A binder to this site on the core-binding domain of Oceanobacillus iheyensis tyrosine recombinase XerD has to cover aromatic and aliphatic side chains while also accommodating the charges and backbone groups around them.

Target: MLEYAIEDFFHFLRIERGLSDNTLSSYKRDLTNYLQYMKDHDKTATWDKISRTDIMGFLYMLKDQGKSTATISRHISSIRSFHQFLI

Starting antibody Fv: VH: EVQLVESGAEVKKPGSSVKVSCKASGDSIESYILSWVRQAPGQGLEWMGGILPVLDVINYAQKFQGRVTITADESTSTAYMELSSLRSEDTAVYYCARREFIYGESGRRYFIRLVWGQGTTVTVSS VL: QSALTQPASVSGSLGQSVTISCTGSSSGVKSLAFVSWYQQHPGKAPNLMIYDSKRPSGVSNRFSGSKSGNTASLTISGLQAEDEADYYCSSKNINSNKVFGGGTKLTVL

Computed backbone of the complex, before any changes:
Amino acid sequence: MLEYAIEDFFHFLRIERGLSDNTLSSYKRDLTNYLQYMKDHDKTATWDKISRTDIMGFLYMLKDQGKSTATISRHISSIRSFHQFLI
Amino acid sequence: EVQLVESGAEVKKPGSSVKVSCKASGDSIESYILSWVRQAPGQGLEWMGGILPVLDVINYAQKFQGRVTITADESTSTAYMELSSLRSEDTAVYYCARREFIYGESGRRYFIRLVWGQGTTVTVSS
Amino acid sequence: QSALTQPASVSGSLGQSVTISCTGSSSGVKSLAFVSWYQQHPGKAPNLMIYDSKRPSGVSNRFSGSKSGNTASLTISGLQAEDEADYYCSSKNINSNKVFGGGTKLTVL
Repeated sequence: MLEYAIEDFFHFLRIERGLSDNTLSSYKRDLTNYLQYMKDHDKTATWDKISRTDIMGFLYMLKDQGKSTATISRHISSIRSFHQFLI
Repeated sequence: EVQLVESGAEVKKPGSSVKVSCKASGDSIESYILSWVRQAPGQGLEWMGGILPVLDVINYAQKFQGRVTITADESTSTAYMELSSLRSEDTAVYYCARREFIYGESGRRYFIRLVWGQGTTVTVSS
Repeated sequence: QSALTQPASVSGSLGQSVTISCTGSSSGVKSLAFVSWYQQHPGKAPNLMIYDSKRPSGVSNRFSGSKSGNTASLTISGLQAEDEADYYCSSKNINSNKVFGGGTKLTVL
């Protein structure tokens, strides 16, 4: 479920917005990390029930991996843009 | 099953504002997309915007940007749509709608459902 | 006015199939992202019939959606009297806004 929606988002950004692969690379990396986290926590079938706790868990994982504040902020922005697209 | 109950019909003057409520019975609204769609008499459907409370994301239709405010109060399970600077062409039925994914016993099978409020008639006349 | 173009009306006989088209513009809606189809009977809220090629719970398998290029299609097989209604498509525009087509009135003969 979730990975199909992310593929639709990339298709939309490429076709509708005309974004290049270079411009999309940050979105791809960030959302791939997000999707992998949700798969590892069995949320890919239930993305409409992703809680604030689930989101914070992902961000804490990034912090525990040593990611910078700027990198974590970029992930937040990518996740918010994706979910805004789903509205 | 969730039901969406909207506030009652309103008659408004041009230049005023209206705030329509949409209460979800029996469930939280935190993780669900809630959208607003209107339909003028004899016209088609028009999307106004929507909200996903868990991430504090809102998407407004460009046509209504600056006149529409969509909010959610999770403590009362109620969403709101406020439309300001009303004109006669804002006369319409205003619907709230909630998208749901319904999962089977194992979580392997799921269904998509859209639950609609009953609609709120807003009439703008002098 | 709508970035999605639908025929104003279509008709079909009981038991037949009909197809309703929904065409995006090259300048407005090219991706046809999350194409959805809604059925609306007079005085009622719309019903979701197709969501991004998936059929919601309780929707008959007589309803199917497809897309090719910049055109999406709703096909209704085995037409029944109750299928007579207005049908709307929707997709996402460049601003990620949901947009509806102008609607198609289906008459069952």

All structures are computed, and each effect on binding is a judgment drawn from the predicted interface, not a measurement. Numbering is sequential along each chain. Binder residues are marked VH or VL, and unmarked residues belong to the target.

The first variant carries VL p.Lys92Asn, replacing a CDR-L3 lysine that lies against Phe12 and Phe85 and hydrogen-bonds to the backbone of Phe85 and Ile87. The edit is expected to hurt binding severely and is dropped. The variant cannot be placed reliably on the target. Asparagine is probably too short to supply both the packing and the polar reach of lysine.

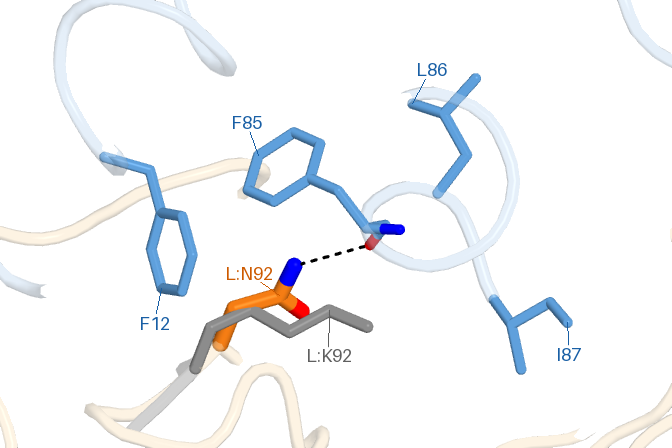
VL p.Lys92Asn is shown near Phe12, Phe85, Leu86 and Ile87, with the old side chain gray, the new one orange and target residues blue. Here and below, any dashes link polar atoms that lie close in one sampled model; the discussion ignores those that don't recur across predictions.

In CDR-L2, VL p.Asp52Asn neutralizes a carboxylate close to the similarly charged Asp8. Little change in binding is expected, and the aspartate stays. Asparagine hydrogen-bonds to Asp8, so the lack of benefit suggests that the original repulsion costs little.

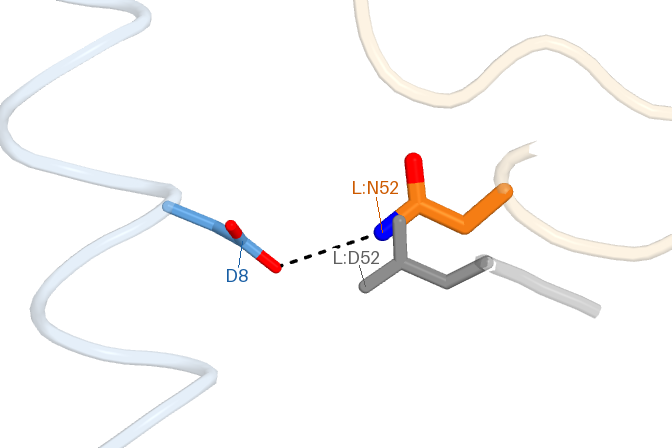
VL p.Asp52Asn is shown beside Asp8.

The next variant combines VH p.Arg99Tyr, VH p.Tyr103Ile and VL p.Ile94Glu. The arginine bonds to the Leu86 backbone, the tyrosine meets Ala45, Thr46 and Asp48, and the isoleucine's backbone bonds to Arg17. The set is expected to be neutral and is not kept. VH Tyr99 finds no stable partner, VH Ile103 touches Met1, Ala45 and Thr46, and VL Glu94 retains the backbone bond. Gains and losses may cancel.

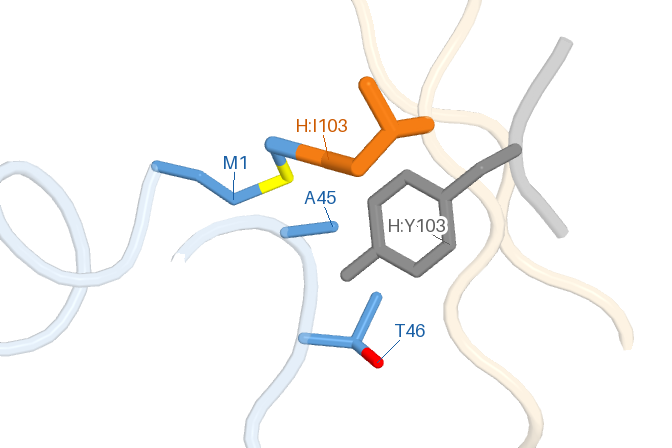
VH p.Tyr103Ile is shown with Met1, Ala45 and Thr46, the old binder superimposed on the new pose.

VL p.Ser96Asn enlarges a CDR-L3 serine that only grazes Phe12, Arg17 and Phe85. This edit is expected to help, and the variant becomes the working design. Asparagine rests against both phenylalanines, probably because its longer side chain fills space beside the rings.

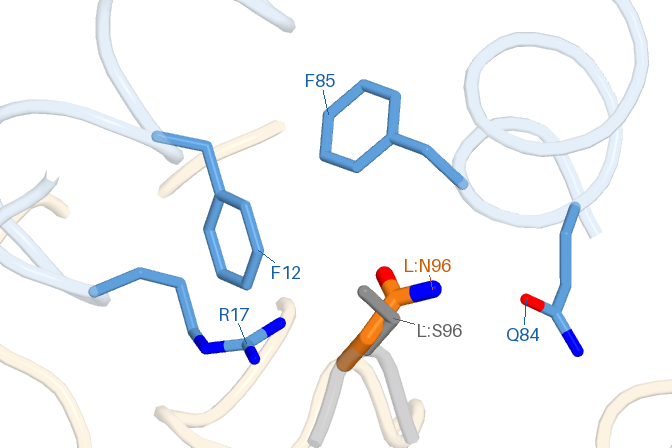
VL p.Ser96Asn is shown among Phe12, Arg17, Gln84 and Phe85.

In CDR-H1, VH p.Tyr32Trp replaces a tyrosine that contacts Asp48 and hydrogen-bonds to Lys49. Predicted binding holds level, and the edit is left out. Tryptophan merely brushes Asp48, but new bonds from VH Ser31 to the target backbone may compensate.

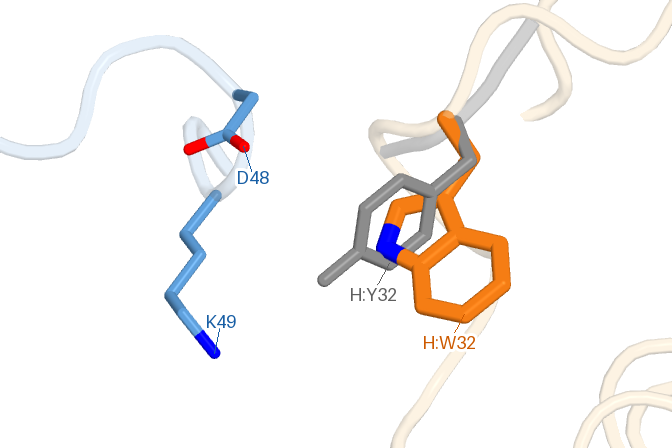
VH p.Tyr32Trp is shown beside Asp48 and Lys49.

VH p.Ile29Phe, VH p.Leu34Ile and VH p.Glu100Ser together alter residues with no consistent target contact. They are expected to hurt greatly and are discarded. Only VH Ser100 reaches the target, skimming Asp48, while VH Glu30 loses its salt bridge and hydrogen bond with Arg52. CDR-H1 may have shifted, although no single edit can be blamed.

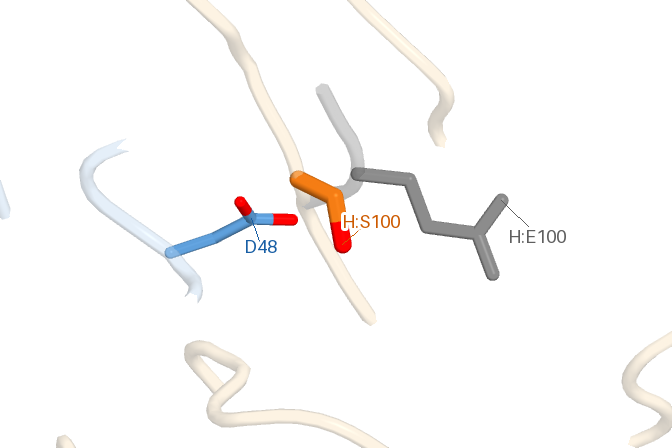
VH p.Glu100Ser is shown near Asp48.

VL p.Gly28Arg places a positive charge where a CDR-L1 glycine lightly touches Glu16. No appreciable effect is expected, so glycine remains. The arginine forms no lasting contact, which suggests that it is poorly placed to pair with the acid.

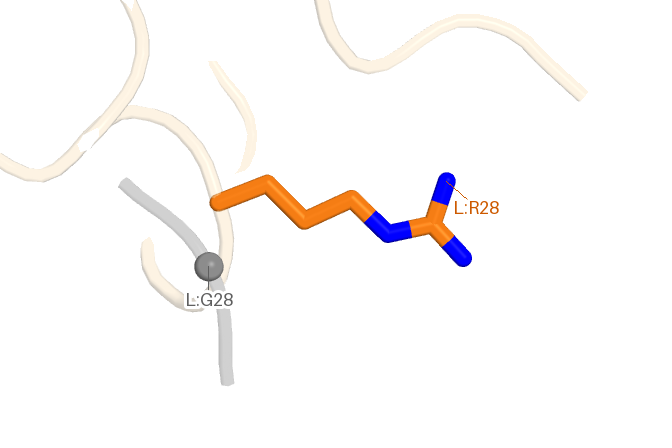
VL p.Gly28Arg is shown with no target residue close enough to draw.

Another variant joins VH p.Tyr32His, VH p.Phe101Tyr and VH p.Arg109Ser. The original tyrosine contacts Asp48 and Lys49, the phenylalanine lies against Trp47, and the arginine has no regular partner. The combination is expected to help slightly, and all three edits enter the working design. VH His32 keeps the Asp48 contact, VH Tyr101 spans Thr46, Trp47 and Asp48, and VH Ser109 stays unengaged. Broader coverage of this target loop is a plausible cause, but no edit is tested alone.

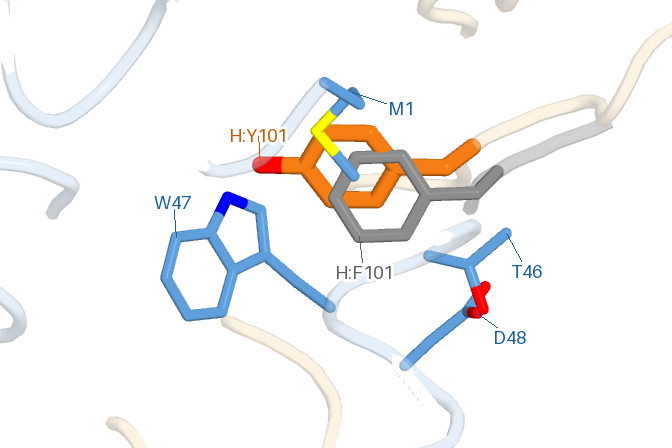
VH p.Phe101Tyr is shown with Met1, Thr46, Trp47 and Asp48.

In CDR-H3, VH p.Glu100His removes an acid in marginal contact with Asp48. It is expected neither to help nor to hurt and is not adopted. Histidine is just as peripheral, so charge here seems to matter little.

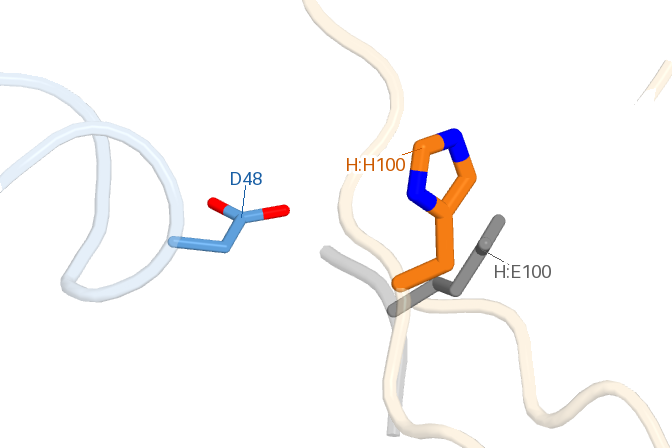
VH p.Glu100His is shown near Asp48.

VH p.Tyr110His, VL p.Phe34Thr and the reversion VL p.Asn96Ser come together. The tyrosine touches Met1, the phenylalanine covers Asp8 and Phe85, and the asparagine meets Phe12, Phe85 and the Gln84 backbone. Expected binding is about the same, and the working design stands. VH His110 makes only glancing contacts, VL Thr34 keeps Phe85, and VL Ser96 touches Phe12 and bonds to Arg17. A new salt bridge from VH Asp27 to Lys49 may offset the lost packing.

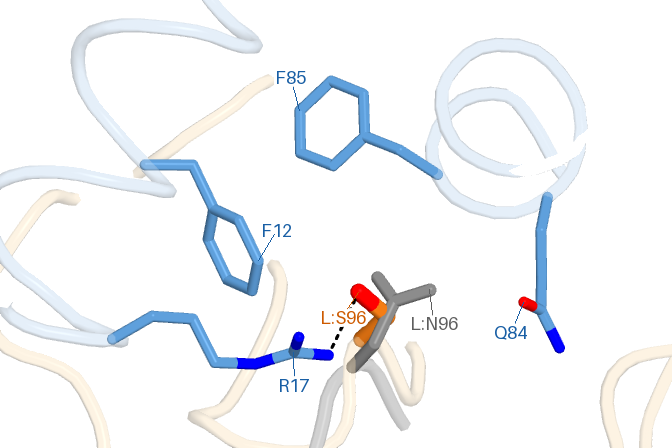
VL p.Asn96Ser is shown among Phe12, Arg17, Gln84 and Phe85.

VH p.Asn59Gln lengthens a CDR-H2 amide that sits against Gln84 and Ile87. The edit is predicted to make little difference and is set aside. Glutamine keeps both contacts and adds a hydrogen bond to Gln84, which may only replace a bond to water.

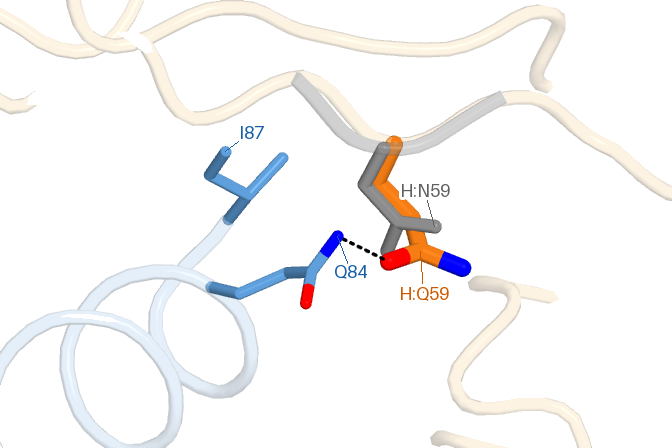
VH p.Asn59Gln is shown beside Gln84 and Ile87.

VH p.His32Tyr, VH p.Arg99Ala and VL p.Phe34Thr jointly replace the histidine at Asp48, the arginine bonded to the Leu86 backbone and the ring over Asp8 and Phe85. This variant is expected to hurt and is rejected. VH Tyr32 engages Asp48 and Lys49, VH Ala99 loses the backbone bond, and VL Thr34 bonds to Asp8 but leaves Phe85. Because neutral variants also replace the arginine or the ring, the cost may come from the combination.

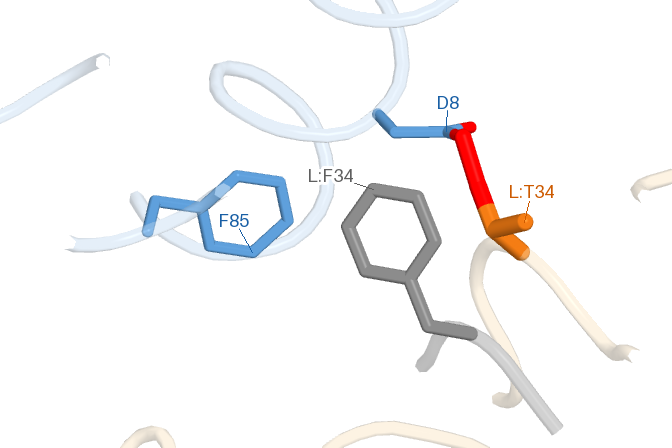
VL p.Phe34Thr is shown with Asp8 and Phe85.

VL p.Phe34Trp enlarges the same ring over Asp8 and Phe85. Binding is expected to stay much as it is, and phenylalanine is retained. Tryptophan additionally reaches Ala5 and Leu86 and bonds to Asp8, a gain perhaps balanced by the loss of a bond between VL Ser31 and Glu16.

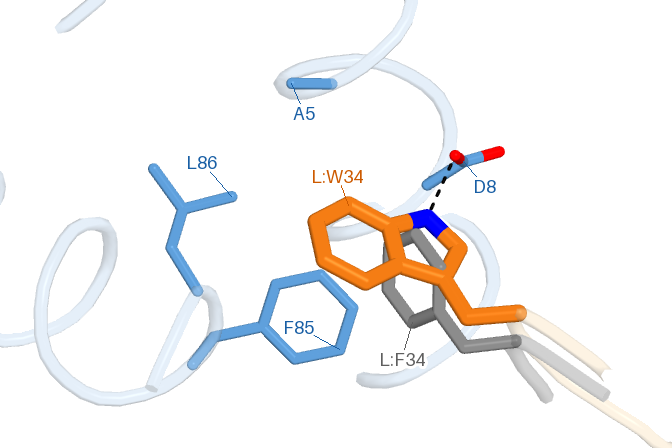
VL p.Phe34Trp is shown with Ala5, Asp8, Phe85 and Leu86.

VH p.His32Tyr next appears with VH p.Ile33Ala and VL p.Phe34Ser. The histidine contacts Asp48, the isoleucine Leu86 and Ile87, and the phenylalanine Asp8 and Phe85. Together the edits are expected to hurt, and none is kept. VH Tyr32 turns to Lys49, VH Ala33 scarcely reaches Ile87, and VL Ser34 bonds to Asp8 without covering Phe85. Lost hydrophobic packing may contribute, as may the loss of the salt bridge from VH Glu30 to Arg52.

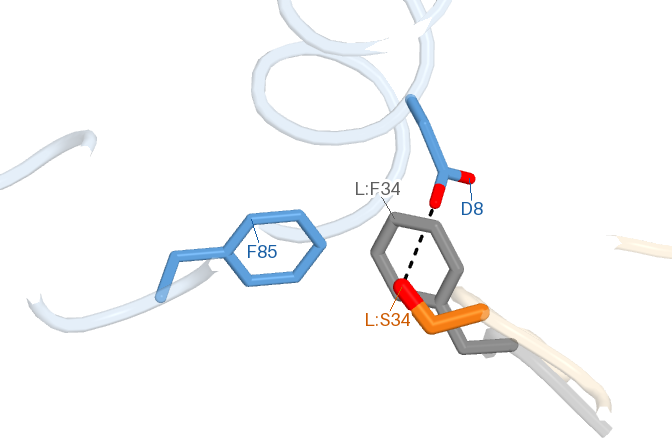
VL p.Phe34Ser is shown with Asp8 and Phe85.

VH p.Ile58Thr changes a CDR-H2 residue that bonds to Gln84 through its backbone. It is expected to help a little and joins the working design. Threonine keeps that bond, while framework VH Trp47 gains contact with Ile87 and VL Lys92 loses its bond there. The edited residue's own contacts do not explain the gain.

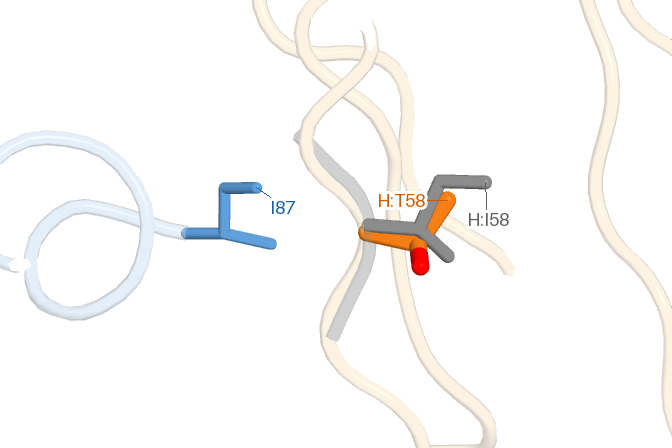
VH p.Ile58Thr is shown near Ile87.

In CDR-L1, VL p.Ser31Asn replaces a serine that bonds to Glu16 through both backbone and side chain. The predicted effect is negligible, and serine stays. Asparagine only skirts His11, Ile15 and Glu16, so the serine's bonds appear dispensable or compensated elsewhere.

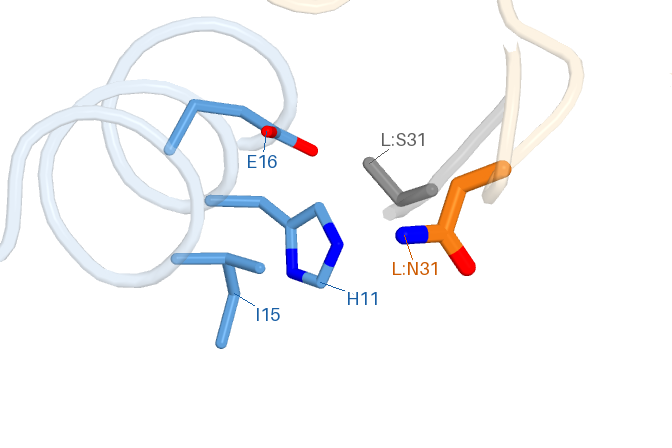
VL p.Ser31Asn is shown with His11, Ile15 and Glu16.

The best design overall carries VL p.Ser96Asn, VH p.Tyr32His, VH p.Phe101Tyr, VH p.Arg109Ser and VH p.Ile58Thr. Its interface is modelled with confidence, and it is predicted to bind far better than the starting Fv.

Final design: VH: EVQLVESGAEVKKPGSSVKVSCKASGDSIESHILSWVRQAPGQGLEWMGGILPVLDVTNYAQKFQGRVTITADESTSTAYMELSSLRSEDTAVYYCARREYIYGESGRSYFIRLVWGQGTTVTVSS VL: QSALTQPASVSGSLGQSVTISCTGSSSGVKSLAFVSWYQQHPGKAPNLMIYDSKRPSGVSNRFSGSKSGNTASLTISGLQAEDEADYYCSSKNINNNKVFGGGTKLTVL

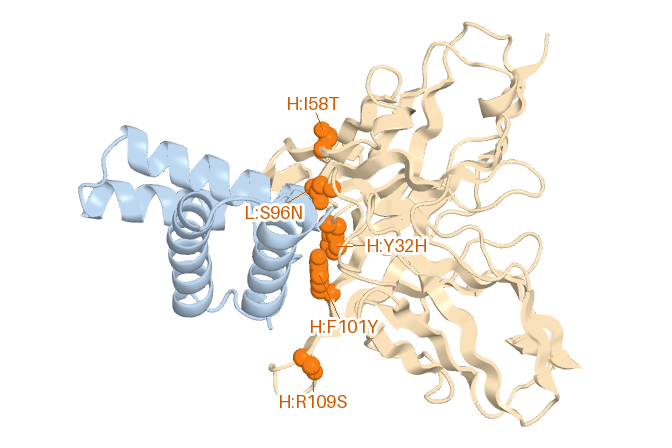
The final complex is shown with the target pale blue, the binder pale orange and side chains that differ from the start as orange spheres.

The predictions favor a binder that covers Phe12 and Phe85 with a long lysine at VL 92 and an asparagine at VL 96, the choices best supported by single edits. The preferred design also keeps an aromatic ring at VL 34, an aliphatic side chain at VH 33 against Leu86 and Ile87, and hydrophobic CDR-H2 residues against Ile55, Ile79 and His83. Around them, acids at VH 30 and VH 74 pair with Arg52, and VH Arg99 bonds to the target backbone. Threonine at VH 58 is slightly favored, as is the set that places VH His32 and VH Tyr101 at the Asp48 loop.

The predictions argue against shortening VL Lys92 to asparagine, shrinking several contact residues around Phe85 to Ile87 at once, and combining edits that separate VH Glu30 from Arg52. Extra hydrogen bonds to Asp8 or Gln84 bring no expected benefit on their own.